Mutating a nanobody against a bacterial glycosyltransferase

The starting design was a 116-residue nanobody, modelled lying against helices and neighbouring loops of a bacterial family 2 glycosyltransferase (the target sequence may be one domain of the protein). All structures and binding effects here were computed, and none is an experimental result.

Target: MKTLTIFTPSYNRAYCLHKCYESLCKQSYKDFDWLIIDDGSTDNTKELVEKWCTRNNGFSIRYIYKNNGGLHTAYNAAIENIETELSMCIDSDDYVPDDGVEKILKFWHKYGSDEYAGIVGLD

Starting nanobody: EVQLVESGGGLVQAGGSLRLFCAASGFILSDDSVAWLRQAPGKRREWVALIYEDDETDYADSVKDRFTISRDNAKNTVSLQMNSLKPEDTAIYFCARYGKDDKDLWGQGTQVTVSS

The two are predicted to dock like this:
């Protein structure tokens, strides 16, 4: 099991979601998986994500479609599907710096506790 | 001034071909991912073709094997070759650049109309 789940709520973001995807491919450290919660998109988001799933990314991509309910419902769906020690939300139009995961995990291993799960923000 | 300009659109009969160009001015396009997007009347904008920073490509299933995205770094352009055009391909086509400096750029679009 990986240490970190990065989760991304998405609604009609096929035009820009690849920016996030490419930043994850560039991570210096791949101890994470990516969870995409599709909050009812009517564009071709699913098709784009499925193409990435066929690639050798070094991390897994999970895609969950739900009927549109707004950001808070997508966030709740993500939390219900995360089993990793850490989780982090990245917006569908954003990206992670090349050493972002490495820095987060180094911080967690130094200061984290087995008794707690954590959510960290990037930016 | 930094901008992207699309060209090459027009009216074409079904089965025909067009080549669209996305030209950058004021910056170098070669290290950026570039998307061709389209928007038909009454529809949401959808991605059509992507060329990634490492020059790998992806295509929407609706255009796969008919459209080819390519980069020409000497001309600072990205192009979209569109073959075997169908009336369903009628749309305004946009190119969009996604740079490392958080400046997402897109052009004003070029109209492609495919008559039956």
């Amino acid at each position: 099991m990986k240490t970190l789940t990065i989760f991304t709520p998405s609604y009609n973001r096929a035009y820009c979601l690849h920016k996030c995807y490419e930043s994850l491919c560039k991570q210096s450290y791949k101890d994470f998986d990516w969870l995409i919660i599709d909050d009812g998109s009517t564009d071709n988001t699913k098709e784009l994500v499925e193409k990435w799933c066929t690639r050798n990314n070094g991390f897994s991509i999970r895609y969950i479609y739900k009927n549109n309910g707004g950001l808070h419902t997508a966030y709740n769906a993500a939390i219900e599907n995360i089993e990793t020690e850490l989780s982090m939300c990245i917006d569908s139009d954003d990206y992670v710096p090349d050493d972002g995961v490495e820095k987060i995990l180094k911080f967690w291993h130094k200061y984290g506790s087995d008794e707690y799960a954590g959510i960290v923000g990037l930016d | 001034e930094v901008q992207l300009v699309e060209s090459g659109g027009g009216l074409v009969q079904a089965g025909g071909s067009l080549r669209l160009f996305c030209a950058a001015s004021g910056f170098i396009l070669s290290d950026d991912s570039v998307a061709w997007l389209r928007q038909a009347p009454g529809k949401r904008r959808e991605w059509v073709a992507l060329i990634y920073e490492d020059d790998e490509t992806d295509y929407a299933d609706s255009v796969k094997d008919r459209f080819t995205i390519s980069r020409d770094n000497a001309k600072n352009t990205v192009s979209l070759q569109m073959n075997s055009l169908k009336p369903e391909d009628t749309a305004i086509y946009f190119c969009a650049r996604y740079g490392k400096d958080d400046k997402d750029l897109w052009g004003q679009g070029t109209q492609v109309t495919v008559s039956s």

Residues are numbered sequentially along each chain, without an antibody scheme. The binder's CDR1 and CDR2 met the target's Glu22, and CDR2 ran on past Lys51, Trp52 and Arg55. CDR3 faced the target's Tyr15, Cys16, His18, Lys19 and Tyr95. The framework took part too, with the binder's Trp47 resting on the target's Ala14, Asn44, Leu48 and Lys51. Each variant was made from the best design so far, the working design, and compared with it.

With Asp102Glu in CDR3, the binder was predicted to hold the target less firmly. The aspartate had formed a salt bridge with the target's Lys19 and leaned on Tyr95. Glutamate kept only the Tyr95 contact, and hydrogen bonds to the target's Thr42, Glu22 and Arg55 disappeared elsewhere. The charge was the same, so the extra carbon probably put it in the wrong place.

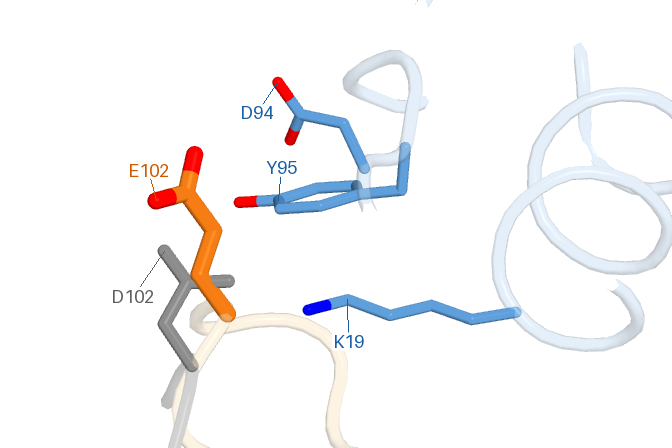
Asp102Glu beside the target's Lys19, Asp94 and Tyr95, with the old side chain gray, the new one orange and target residues blue. Here and below, any dashes link polar atoms that lie close in one sampled model; the discussion ignores those that don't recur across predictions.

With Asp58Asn introduced in CDR2, the computed affinity fell sharply. The binder's Asp58 had lain against the target's Lys51 and paired with Arg55, whereas the variant could not be placed reliably on the target. Asparagine has nearly the same shape but no charge, which suggests that this basic patch needed an acidic partner.

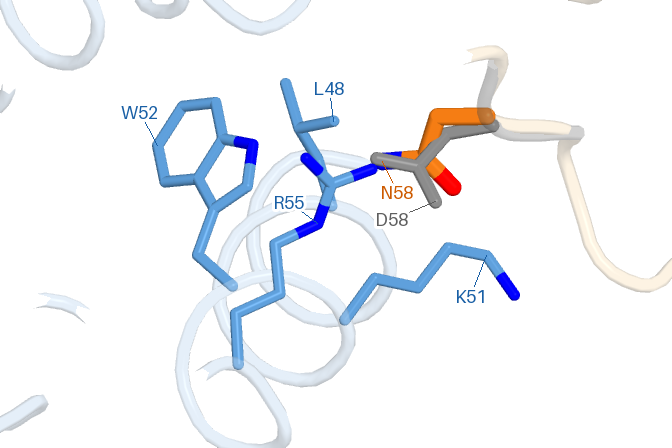
Asp58Asn laid onto the earlier pose, near the target's Lys51, Trp52 and Arg55.

Summary for Leu50Lys, Glu53Asp and Tyr98Met together: a large predicted setback. The binder's Leu50 and Tyr98 had both touched the target's His18, and its Glu53 had reached Lys26. No dependable binding arrangement remained. Burying a lysine or shortening an acid could each be costly, but their effects could not be separated.

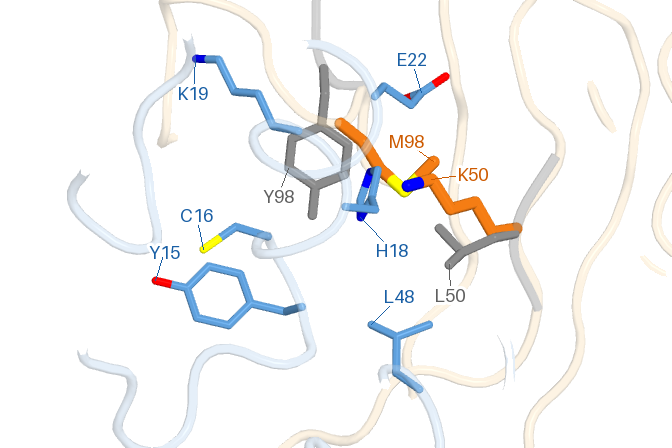
Leu50Lys and Tyr98Met laid onto the earlier pose, near the target's Tyr15, His18 and Leu48.

With Tyr98Ile in CDR3, the modelled binder held the target more firmly. Tyrosine had hydrogen-bonded to the backbone of the target's Tyr15 and touched Cys16 and His18. Isoleucine gave up that bond but nestled against all of these residues and Lys19. The binder's Leu50 also reached the target's Leu48, while its Asp104 lost a salt bridge to Lys19. A compact, nonpolar side chain seemed to fit better than the ring, and this became the working design.

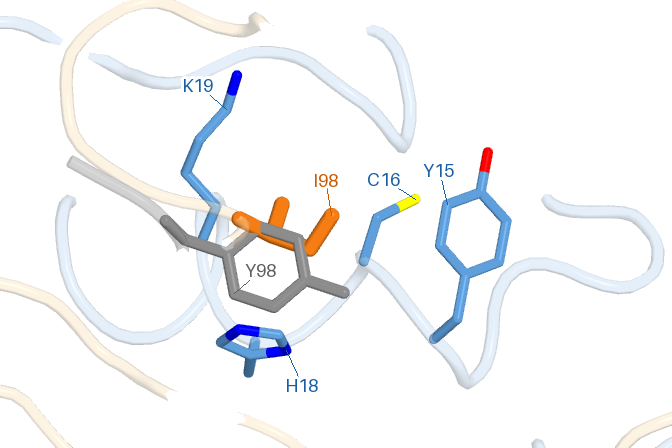
Tyr98Ile among the target's Tyr15, Cys16, His18 and Lys19.

With Glu56Lys introduced in CDR2, the predicted affinity rose. Both the old and new side chains only grazed the target's Arg55, so the contacts did not explain the gain. Lys56 joined Ile98 in the working design.

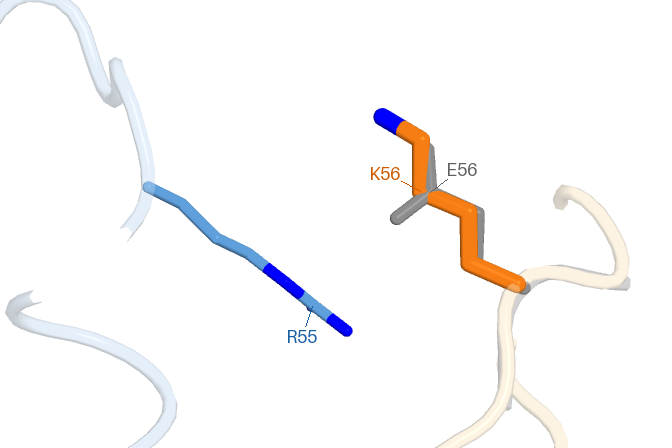
Glu56Lys near the target's Arg55.

Summary for Lys56Asp: a predicted setback. Aspartate made a salt bridge with the target's Arg55, which lysine had only brushed, but the binder's Ile98 lost touch with the target's Tyr15. The new charge pair was apparently not enough to improve the interface as a whole, and Lys56 stayed.

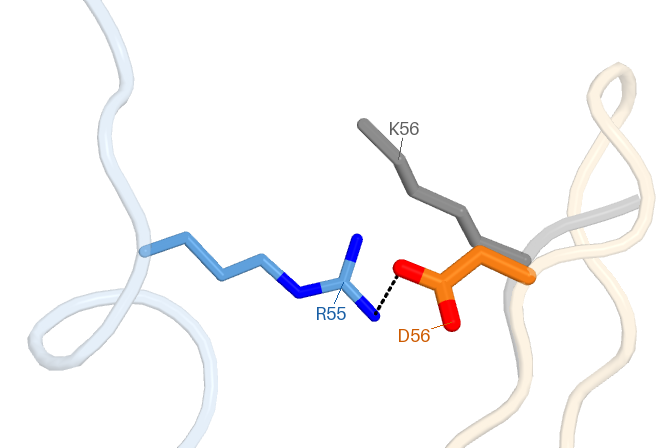
Lys56Asp near the target's Arg55.

With Ala35Val, Asp54Gly and Lys56Asp together, the binder was predicted to grip the target more firmly. In CDR1, valine settled against the target's His18, which alanine had scarcely reached. Binder position 54 made no lasting contact either way, and Asp56 again paired with the target's Arg55. Elsewhere, the binder's Trp47 lost a hydrogen bond to the target's Asn44, and its Glu53 packed less against Glu22. Since Asp56 alone had done worse, the gain presumably depended on valine, glycine or the combination. All three mutations were carried forward.

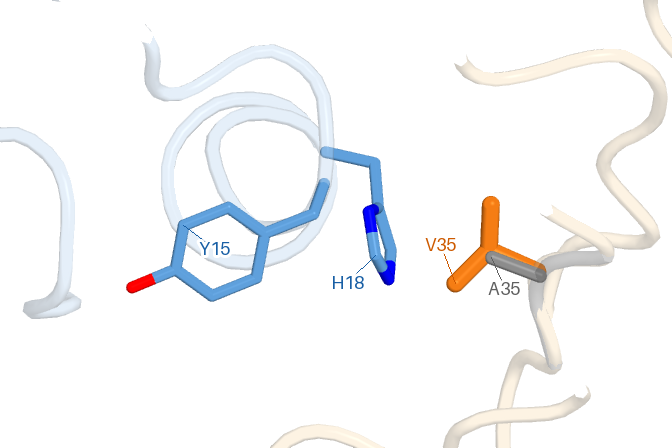
Ala35Val beside the target's Tyr15 and His18.

With Tyr52Asn introduced in CDR2, the modelled affinity dropped steeply. The binder's tyrosine had rested on the target's Glu22 and hydrogen-bonded to the target's Trp52. With asparagine, no convincing complex emerged. The short amide probably could supply neither the ring's broad surface nor its reach.

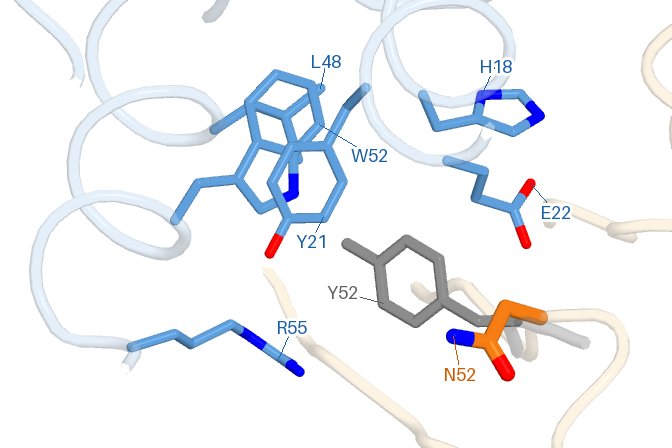
Tyr52Asn laid onto the earlier pose, near the target's Tyr21, Glu22 and Trp52.

Summary for Asp58Ile: a severe predicted setback. Isoleucine might in principle have rested on the carbon chain of the target's Lys51, but it could not replace the salt bridge to Arg55, and the binder's placement became uncertain. As with asparagine, the missing negative charge was the likely cause.

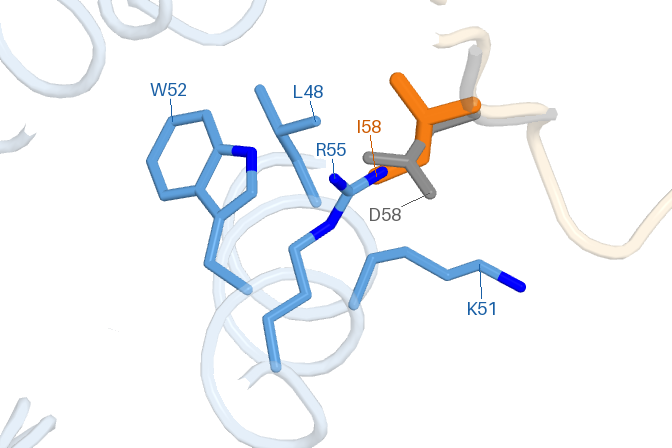
Asp58Ile laid onto the earlier pose, near the target's Lys51, Trp52 and Arg55.

With Asp56Arg, the binder was computed to hold the target about as firmly as before. The salt bridge to the target's Arg55 gave way to two positive charges close together, and the binder's Ile98 slipped off the target's His18. That this cost so little suggested the bridge from position 56 was dispensable. The working design kept Asp56.

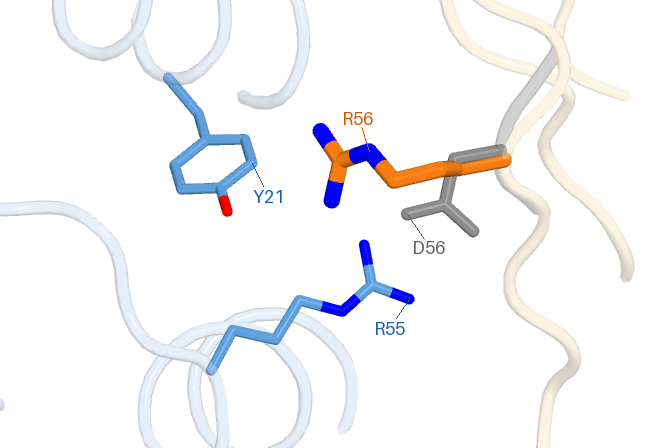
Asp56Arg near the target's Tyr21 and Arg55.

With Ser33Asp introduced in CDR1, the predicted affinity fell a long way. Serine had hydrogen-bonded to the target's Glu22. Aspartate lost the bond, pressed against His18 and brought its own negative charge close to that glutamate, while the binder's Leu50 left the target's Leu48. Repulsion probably added to the cost of a larger side chain.

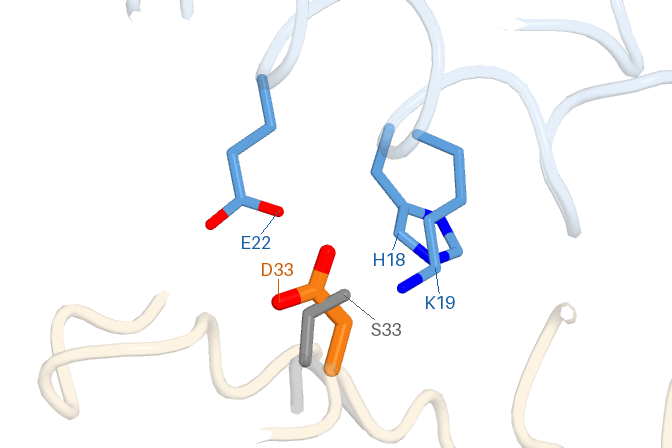
Ser33Asp beside the target's His18, Lys19 and Glu22.

Summary for Ser33Tyr: a major setback in the prediction. Tyrosine kept a hydrogen bond to the target's Glu22 and spread over His18, Lys19 and Glu22, but its neighbours rearranged. The binder's Val35 moved from the target's His18 to Tyr15, its Tyr52 picked up His18, its Ile98 lost His18, and its Asp58 came off the target's Lys51. The ring seemed to make its contacts by crowding out others.

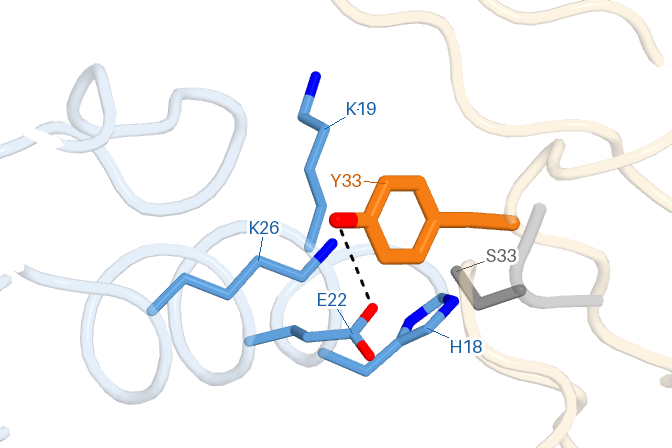
Ser33Tyr beside the target's His18, Lys19, Glu22 and Lys26.

With Ser33Asn, the modelled binder held the target much less firmly. Asparagine touched the target's His18 and made no hydrogen bond to Glu22. The binder's Trp47 regained a bond to the target's Asn44 but lost Ala14, and its Leu50 lost Leu48. Asparagine is neutral, so charge could not be the whole story at this position. All three replacements were bigger than serine, which pointed to a shortage of room.

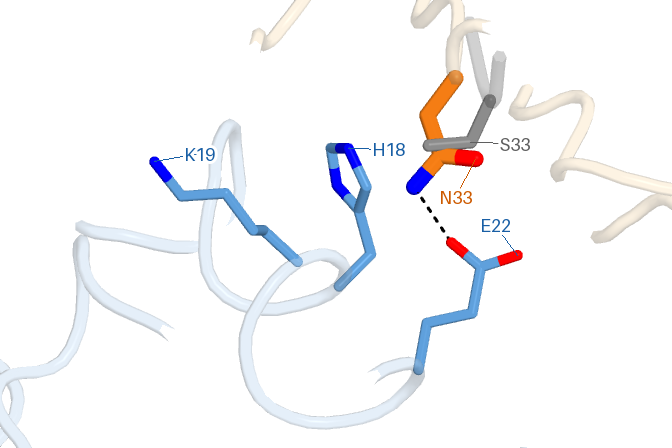
Ser33Asn beside the target's His18, Lys19 and Glu22.

With Asp58Glu, Ile98Met and Lys100Arg introduced together, the computed affinity held roughly steady. Glutamate preserved the contacts with the target's Lys51 and Arg55, consistent with a need for an acid there. Methionine kept the target's Tyr15, Cys16 and Lys19 but missed His18. Arginine, like the lysine before it, lay on the target's Tyr95 and near the positive Lys26, though it no longer touched Lys19. Elsewhere the binder's Tyr52 reached the target's Arg55, its Asp104 paired again with Lys19, and its Leu50 lost Leu48. Gains and losses may have cancelled, and none of these mutations was kept.

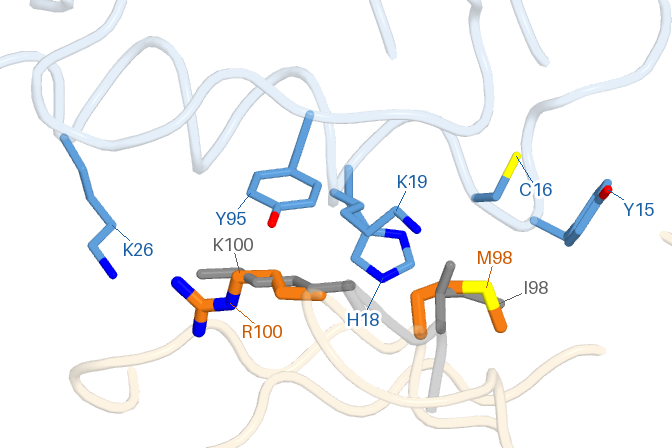
Ile98Met and Lys100Arg near the target's Tyr15, His18, Lys19 and Tyr95.

Summary for Tyr59Asp in CDR2: a neutral change in predicted binding. Both residues hydrogen-bonded to the target's Lys51 through their own backbone, which probably explains why such a different side chain made little difference. The working design retained Tyr59.

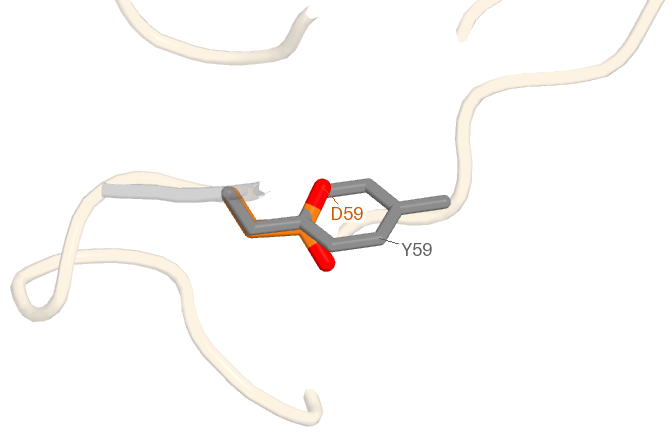
Tyr59Asp, with no target residue close enough to be drawn.

With Tyr52Leu, Asp58Ser and Asp101Ser together, the binder was predicted to hold the target far less firmly. The original side chains had bonded to the target's Trp52, Arg55 and Tyr95, respectively, and the variant found no well-defined position on the target. The result agreed with the earlier losses at binder positions 52 and 58, but could not be pinned on any one mutation.

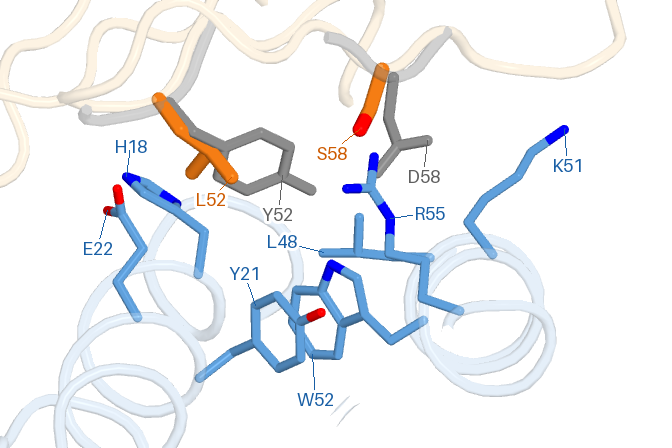
Tyr52Leu and Asp58Ser laid onto the earlier pose, near the target's Glu22, Lys51, Trp52 and Arg55.

With Ile98Trp introduced, the modelled affinity fell. Tryptophan left the target's Tyr15, Cys16 and His18 and lay instead on Lys19, Glu22 and Tyr95. The binder's Arg45 picked up the target's Tyr15 and its Asp102 engaged Tyr95, but contacts with the target's Thr42, Leu48 and Glu22 were lost elsewhere. The large ring probably did not fit where isoleucine had, and it was not adopted.

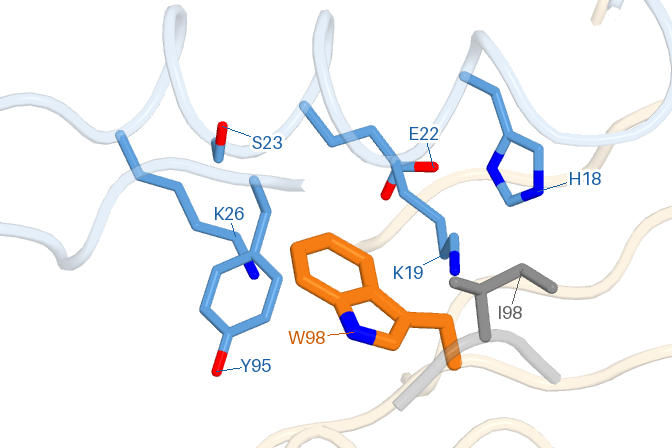
Ile98Trp near the target's Lys19, Glu22 and Tyr95, with the old binder laid onto the new pose.

The best design overall carried Ala35Val, Asp54Gly, Glu56Asp and Tyr98Ile relative to the start. It was predicted to bind far better than the starting nanobody, with a confidently modelled interface.

Final nanobody: EVQLVESGGGLVQAGGSLRLFCAASGFILSDDSVVWLRQAPGKRREWVALIYEGDDTDYADSVKDRFTISRDNAKNTVSLQMNSLKPEDTAIYFCARIGKDDKDLWGQGTQVTVSS

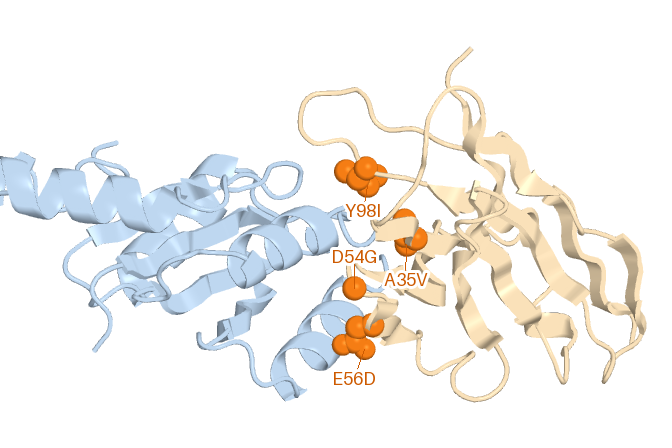
The whole final complex, with the target pale blue, the binder pale orange and the side chains that differ from the start as orange spheres.

For this target, the predictions favored a close nonpolar fit around its Tyr15, Cys16, His18 and Lys19. Isoleucine at binder position 98 did better there than tyrosine or tryptophan, with Val35 and Leu50 alongside it, although neither was tested alone. Facing the target's Glu22, the binder did best with a small serine at 33 and with a tyrosine at 52 that reached the target's Trp52. The target's Lys51 and Arg55 called for an acid at binder position 58, either aspartate or, in the one combination tried, glutamate. The framework's Trp47 and Asp61 also contacted Lys51 in the final model, but were never varied.

Binder position 59 tolerated a very different side chain, and position 56 showed no consistent preference for either charge. The changes the predictions argued against were enlarging Ser33, shrinking Tyr52, removing the charge at 58, putting a bulky ring at 98 and lengthening Asp102. Added contacts tended to be a poor trade when they displaced the packing around the target's Tyr15 and His18.